The target is a tail-completion protein from an unclassified Caudoviricetes phage: MSVYTDVIAMLNDTLSVPVFSDYVPETETSGAVALQEVSPDVATRILDGSKHGHTDVFRVTIVAASTTVVEGVIDELEALDNTQYGQFSKIYGQKILMEPKNAQQPVRRAWYDLTLKR

The starting design is a 65-residue minibinder: SERKALFRFELEFYRHARENGVSEDEFYAFGDEGLESPEEMIAFIRENYGRDFLLSLLRAFAERQ

Here is the predicted structure of the unmutated complex.
């Protein structure tokens, strides 16, 4: 069972922009995200011996023509923080970095990590 | 909120512009204008794309609500 595919489905349900694997195509100029796996699934064994607390970390790369769209996508991702979705019993989000506006580059970028508990 | 509305309206602008043959290069110019309010966006769109474009955009935006 691919956790990656379930995260893609969650993002498609949540975000107002297209979702891609690994990187945003250069033809996407107005707003999109790409999903990368940062940390493979790590099962945690608790003291009673049971296997619980599977944790995955994914990075969402946001690419847009404007800061308004970057911030809007971040706001949509922040709505997932401390919630549940499908197989994920808890979701934690963290903004990693937002590139400042740069007149020499046509795109704006930001990165947002999702920590998923299942 | 006004920020969420601006976000959604800007996304509708891009969708509507593509449907009407607007070049992708113009999306960066729109983003660079730093338009901070609905009034500024509406005025910019009216002046640069015309009233018929603006009215159809506003209709499409309202329908998506």
């Amino acid at each position: 069972m691919s956790v990656y595919t379930d995260v893609i489905a969650m993002l498609n349900d949540t975000l107002s922009v297209p979702v891609f694997s690994d990187y945003v195509p250069e033809t996407e100029t107005s707003g999109a995200v790409a999903l990368q796996e940062v940390s493979p699934d790590v099962a945690t064994r608790i003291l009673d011996g049971s296997k619980h607390g599977h944790t995955d970390v994914f990075r969402v790369t946001i690419v847009a023509a404007s800061t308004t769209v970057v911030e809007g996508v971040i706001d949509e991702l922040e709505a997932l923080d401390n919630t549940q979705y499908g197989q994920f019993s808890k979701i934690y989000g963290q903004k990693i970095l937002m590139e400042p506006k740069n007149a020499q580059q046509p795109v704006r970028r930001a990165w947002y990590d999702l920590t998923l508990k299942r | 909120s006004e920020r969420k509305a601006l976000f959604r309206f800007e996304l509708e602008f891009y969708r509507h512009a593509r449907e009407n043959g607007v070049s992708e290069d113009e999306f960066y110019a729109f983003g660079d204008e730093g338009l901070e309010s609905p009034e500024e966006m509406i005025a910019f769109i009216r002046e640069n794309y015309g009233r018929d474009f603006l009215l159809s955009l506003l209709r499409a935006f309202a329908e998506r609500q």

The site combines a target helix, from Thr68 to Glu76, with loops around Ser16, Ser30, Ala65 and Pro106. The binder's first helix lies along the target helix and nearby loops, while its second reaches across the loops to target Arg108. Every structure and outcome here is computed, and none has been tested in the laboratory. Each step edits the parent sequence, meaning the best design so far, and is compared with it.

## Step 1: Y14R, F27H, D32Q

What happens when Y14R, F27H and D32Q arrive together? The predicted effect is strongly negative, and the binder can no longer be placed reliably. In the parent sequence, Tyr14 and Phe27 rest against target Ser30, and Asp32 forms a salt bridge with target Arg108. Disturbing both packing and charge pairing may be too much, though no single edit can be blamed.

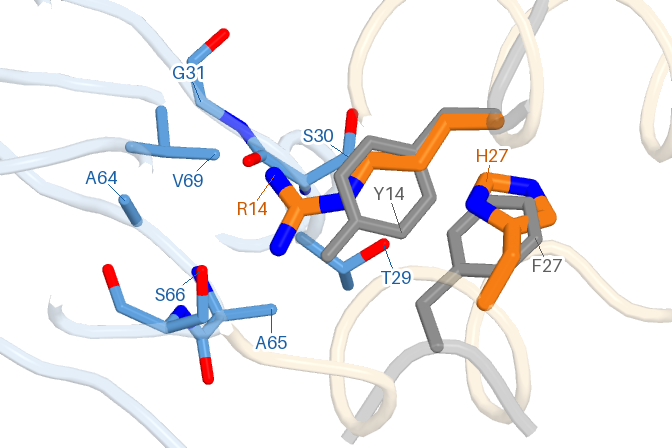
Y14R and F27H laid onto the earlier pose, with old side chains gray, new ones orange, and target residues including Ser30 and Ala65 blue. Only one of the repeated predictions is pictured each time, with dashes for its possible hydrogen bonds; the text counts only contacts that most of the models share.

## Step 2: F27M

How does F27M fare alone? It is predicted to improve binding and is carried forward. Binder Phe27 lies against target Ser30, whereas Met27 only grazes target Ala65. Nearby, binder Tyr14 gains contact with that alanine, and binder Tyr28 takes over from Glu24 in hydrogen bonding to target Thr29. The flexible methionine may help by letting its neighbours settle.

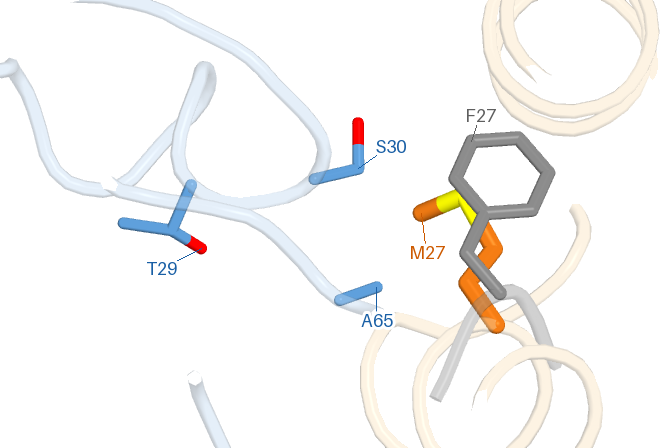
F27M beside target Thr29, Ser30 and Ala65.

## Step 3: F7V

What does F7V do in the first helix? This design is predicted to bind far worse. Binder Phe7 spans target Ser16, Val69, Gly72, Val73 and Glu76, while valine reaches only target Thr68 and Val69. Glycine has no side chain, so target Gly72 probably leaves a hollow that a ring can cover and valine cannot.

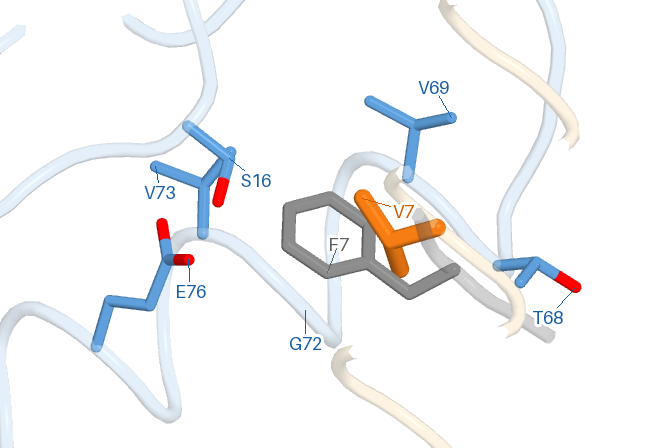
F7V with target Thr68, Val69 and Gly72.

## Step 4: F7W

And a larger ring, F7W? It is expected to hurt. Binder Trp7 keeps all of phenylalanine's partners and adds target Thr68, but binder Glu10 loses contact with that threonine, and binder Arg3 loses its salt bridge to target Asp75. The extra bulk seems to displace neighbours, and new polar contacts from binder Arg8 apparently do not compensate.

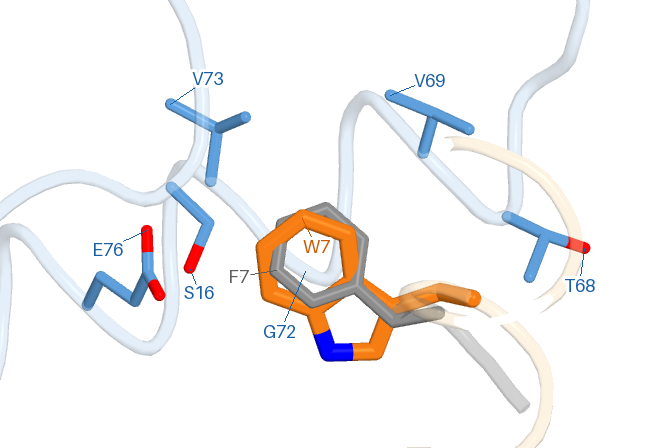
F7W among target Ser16, Thr68, Gly72 and Glu76.

## Step 5: F7A

What about a lone methyl group, F7A? The edit is predicted to impair binding. Binder Ala7 touches only target Thr68, giving up the whole patch under the ring. Alanine nevertheless does less harm than valine, a difference the contacts do not clearly explain.

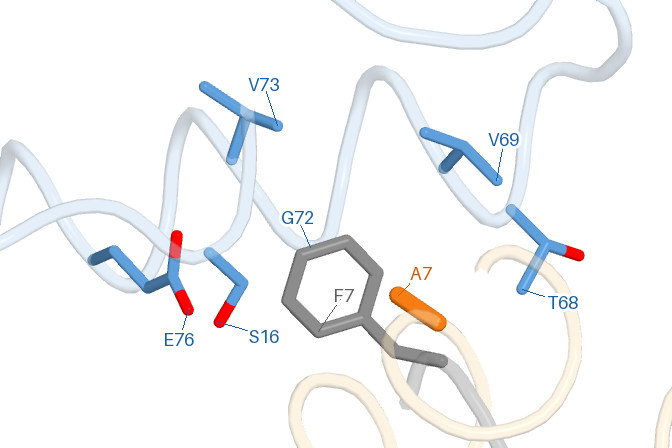
F7A facing target Thr68, Val69 and Gly72.

## Step 6: F7N, L11E, G31L

Where do F7N, L11E and G31L lead? They are predicted to be very damaging, and no dependable bound arrangement emerges. Binder Phe7 and Leu11 normally share target Ser16 and Val69, so polar replacements would face a largely nonpolar surface. Binder Gly31 lies close to target Ala65 and Ser66, where leucine might not fit. Any of these could contribute.

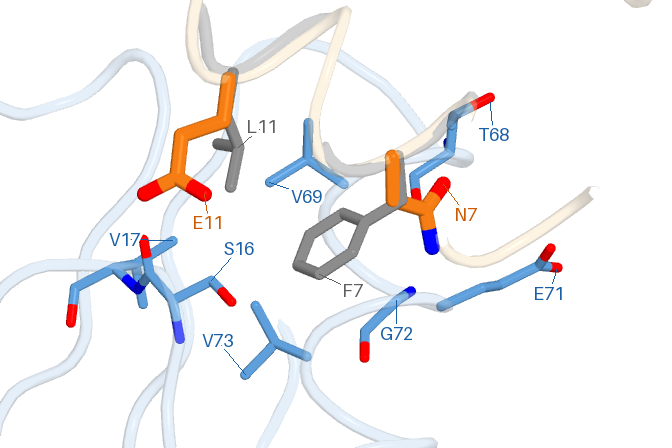
F7N and L11E laid onto the earlier pose, near target Ser16, Val17 and Val69.

## Step 7: L6F, F7I, Y28F

Suppose the new residues are all hydrophobic: L6F, F7I and Y28F? The predicted effect is negative. Binder Phe6 meets target Thr68 as leucine does, but binder Ile7 retains only target Ser16 and Gly72. Binder Phe28 stays against target Ala65, Pro106 and Val107, yet lacks the hydroxyl that bonds to target Thr29. Either loss could matter.

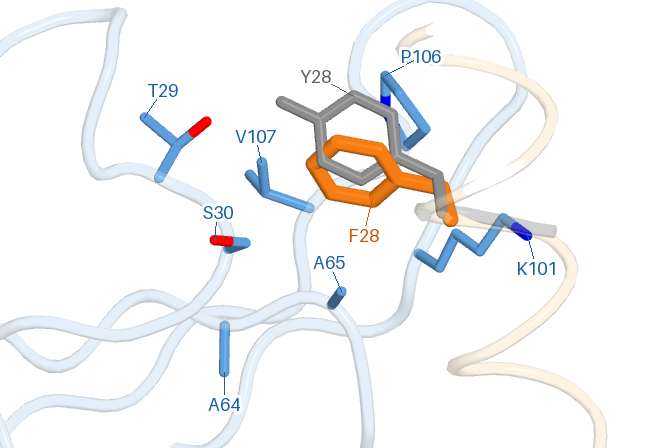
Y28F with target Thr29, Ala65, Pro106 and Val107.

## Step 8: E24S

What follows from E24S in the second helix? It is predicted to be advantageous and joins the parent sequence. Binder Glu24 only brushes target Glu26 and Thr27, and serine makes no lasting contact. With no new contact to explain the gain, one plausible reason is less repulsion from this acidic target loop.

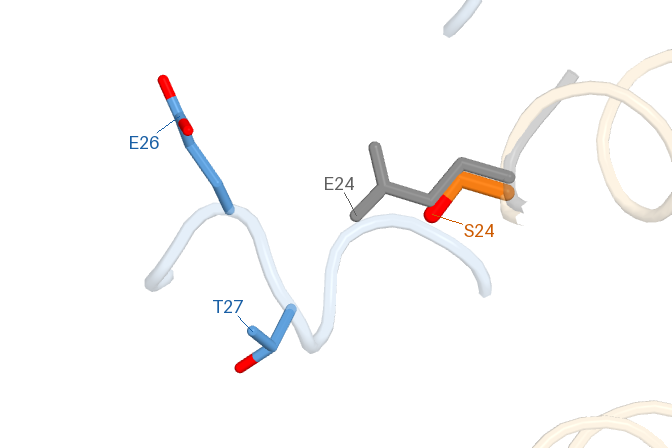
E24S near target Glu26 and Thr27.

## Step 9: D32N

And removing another negative charge, with D32N? The variant is predicted to bind worse. Binder Asp32 forms salt bridges with target Lys101 and Arg108, whereas asparagine offers hydrogen bonds to target Arg108 and the backbone of target Pro106. The two side chains are alike in shape, which suggests that this basic patch favors the charge itself.

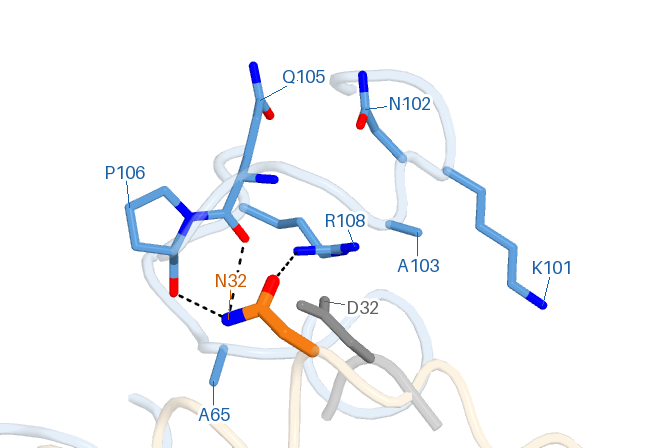
D32N beside target Lys101, Pro106 and Arg108.

## Step 10: L6N

How does the interface respond to L6N? The edit is expected to hurt binding. Binder Leu6 leans on target Thr68, which asparagine scarcely reaches, and the hydrogen bond from binder Tyr28 to target Thr29 also disappears. Leucine is probably the better partner for threonine's methyl group.

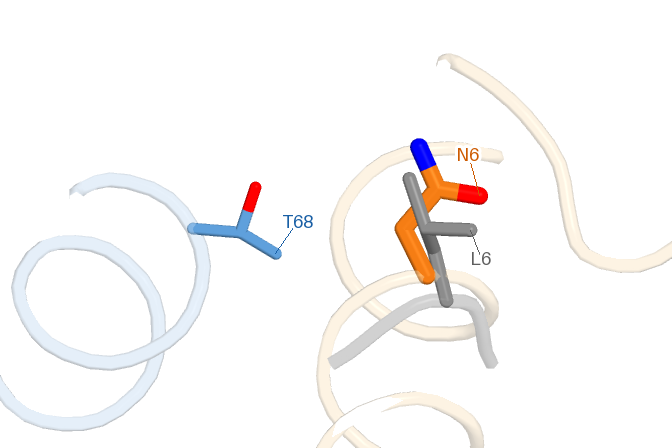
L6N next to target Thr68.

## Step 11: F7N, Y14R, Y28W

What if three aromatics change at once, through F7N, Y14R and Y28W? Binding is predicted to be severely impaired, with no trustworthy placement of the binder. In the parent sequence, Phe7 covers the target helix, Tyr14 meets target Ser30 and Ala65, and Tyr28 links target Thr29 to the Pro106 loop. Both binding helices presumably lose support, but the edits cannot be weighed separately.

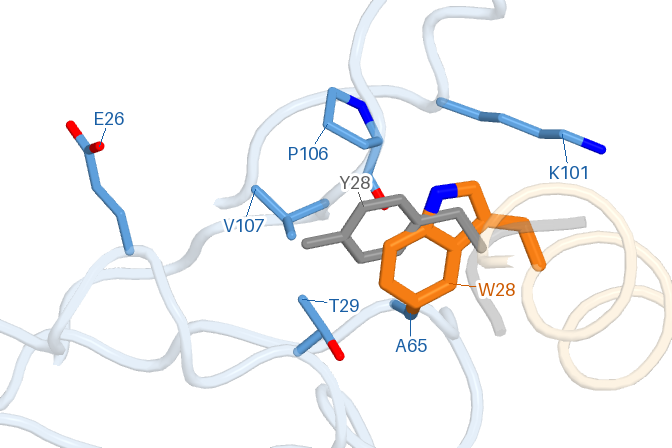
Y28W among target Thr29, Ala65, Pro106 and Val107.

## Step 12: E10Y, R18E, E63A

What comes of E10Y, R18E and E63A? Together they are predicted to be damaging. Binder Tyr10 touches target Ser66 without the hydrogen bond that glutamate makes there, and binder Glu18 gives up arginine's hydrogen bond to target Ser30. Binder position 63 has no stable contact before or after, so the lost bonds are the likelier cause.

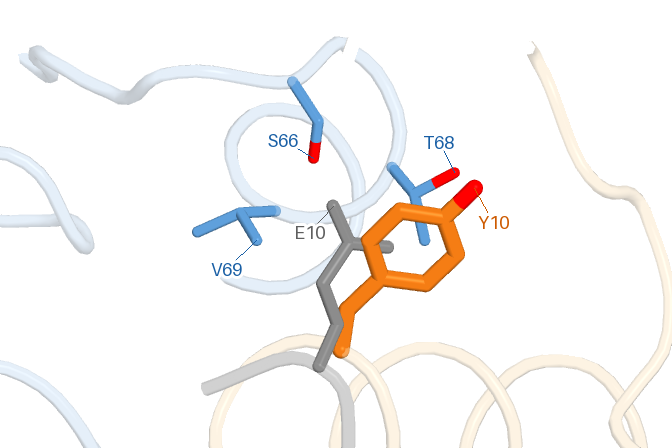
E10Y with target Ser66, Thr68 and Val69.

## Step 13: R3F, R8E, L11V

How do R3F, R8E and L11V fare? The predicted effect is positive, and all three are kept. Binder Phe3 trades arginine's salt bridges with target Glu71 and Asp75 for packing against target Thr68, Glu71 and Gly72. Binder Val11 still meets target Val17 and Val69, while binder position 8 has no settled partner either way. Binder Arg18 also gains a salt bridge to target Glu28. Broader nonpolar coverage of the target helix is a reasonable explanation, although no edit is isolated.

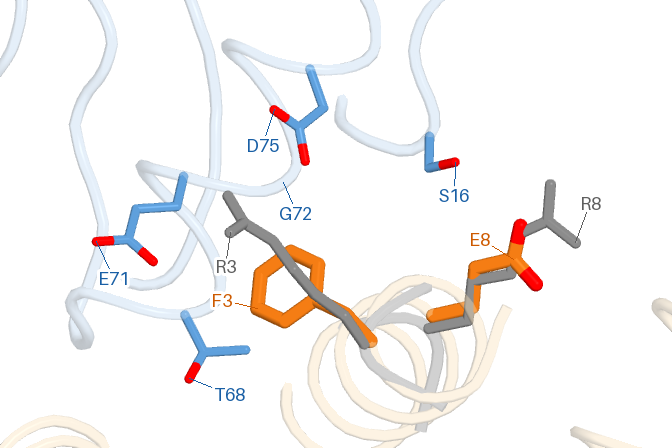
R3F and R8E with target Ser16, Thr68, Glu71, Gly72 and Asp75.

## Step 14: F7R, E10L, Y28S

What is the effect of F7R, E10L and Y28S? They are expected to hurt greatly, and no convincing complex is found. Binder Arg7 would bring charge to the patch around target Gly72. Binder Leu10 cannot supply the hydrogen bond to target Ser66, and binder Ser28 has no ring to lay against target Pro106 and Val107. All three are plausible causes.

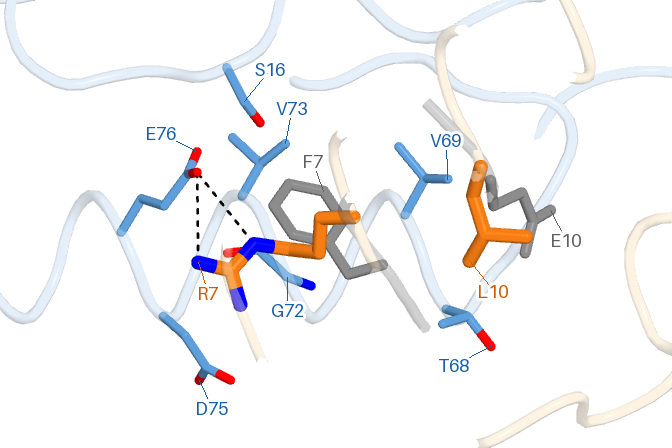
F7R and E10L facing target Thr68, Val69 and Gly72.

## Step 15: R18A

What does R18A do by itself? The design is predicted to bind far worse. Binder Arg18 pairs with target Glu28 and hydrogen bonds to target Ser30, and alanine does neither. Binder Tyr28 also loses its bond to target Thr29. This single edit suggests that a long, positive side chain helps secure the acidic loop.

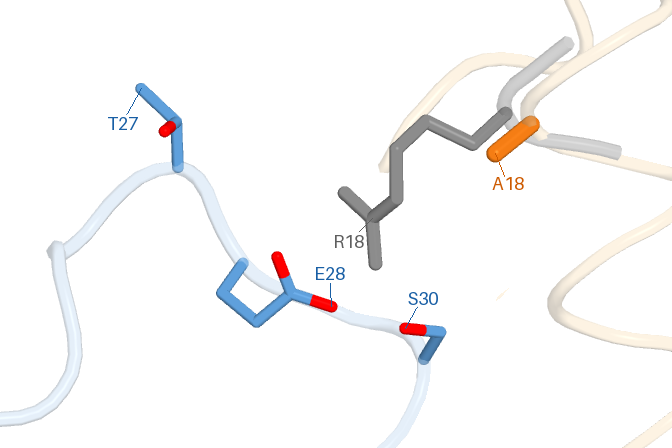
R18A near target Thr27, Glu28 and Ser30.

## Step 16: F3R, E10Y, R18E

And F3R combined with E10Y and R18E? The predicted effect is sharply negative. Binder Arg3 recovers its salt bridge to target Asp75 at the cost of the ring's packing, and binder Tyr10 again lacks the hydrogen bond to target Ser66. Binder Glu18 now sits close to target Glu28, probably turning attraction into repulsion, though its share of the loss is unknown.

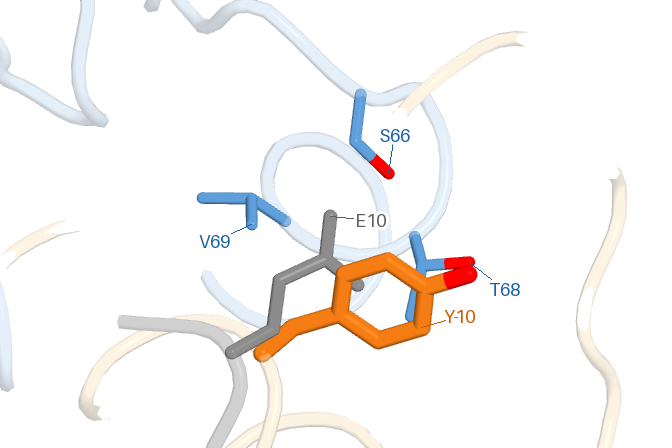
E10Y beside target Ser66, Thr68 and Val69.

## What this target wants

The best design carries R3F, R8E, L11V, E24S and F27M. Its interface is modelled with confidence, and it is predicted to bind far better than the starting design.

Its sequence is: SEFKALFEFEVEFYRHARENGVSSDEMYAFGDEGLESPEEMIAFIRENYGRDFLLSLLRAFAERQ

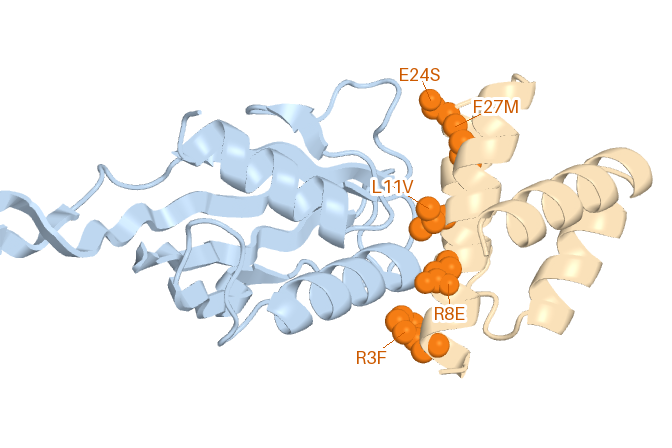
The final complex, with the target pale blue, the binder pale orange, and side chains that differ from the start as orange spheres.

Against the target helix and Val17, the predictions favor a nonpolar face made of binder Phe3, Leu6, Phe7 and Val11. The evidence is clearest for Phe7, where both smaller and larger replacements fare worse. Phe3 and Val11 are supported only as part of a combination.

Around that face, they favor complementary charges: binder Arg18 for target Glu28, and binder Asp32 for target Arg108. They also favor keeping binder Glu10 to bond with target Ser66, and binder Tyr14 and Tyr28 to cover the loops, although these three are never edited alone. At the edge of the interface, flexible methionine suits binder position 27 and small, neutral serine suits position 24.

The predictions argue against polar residues on the nonpolar face, against neutralizing binder Arg18 or Asp32, and against negative charge near target Glu26 and Glu28.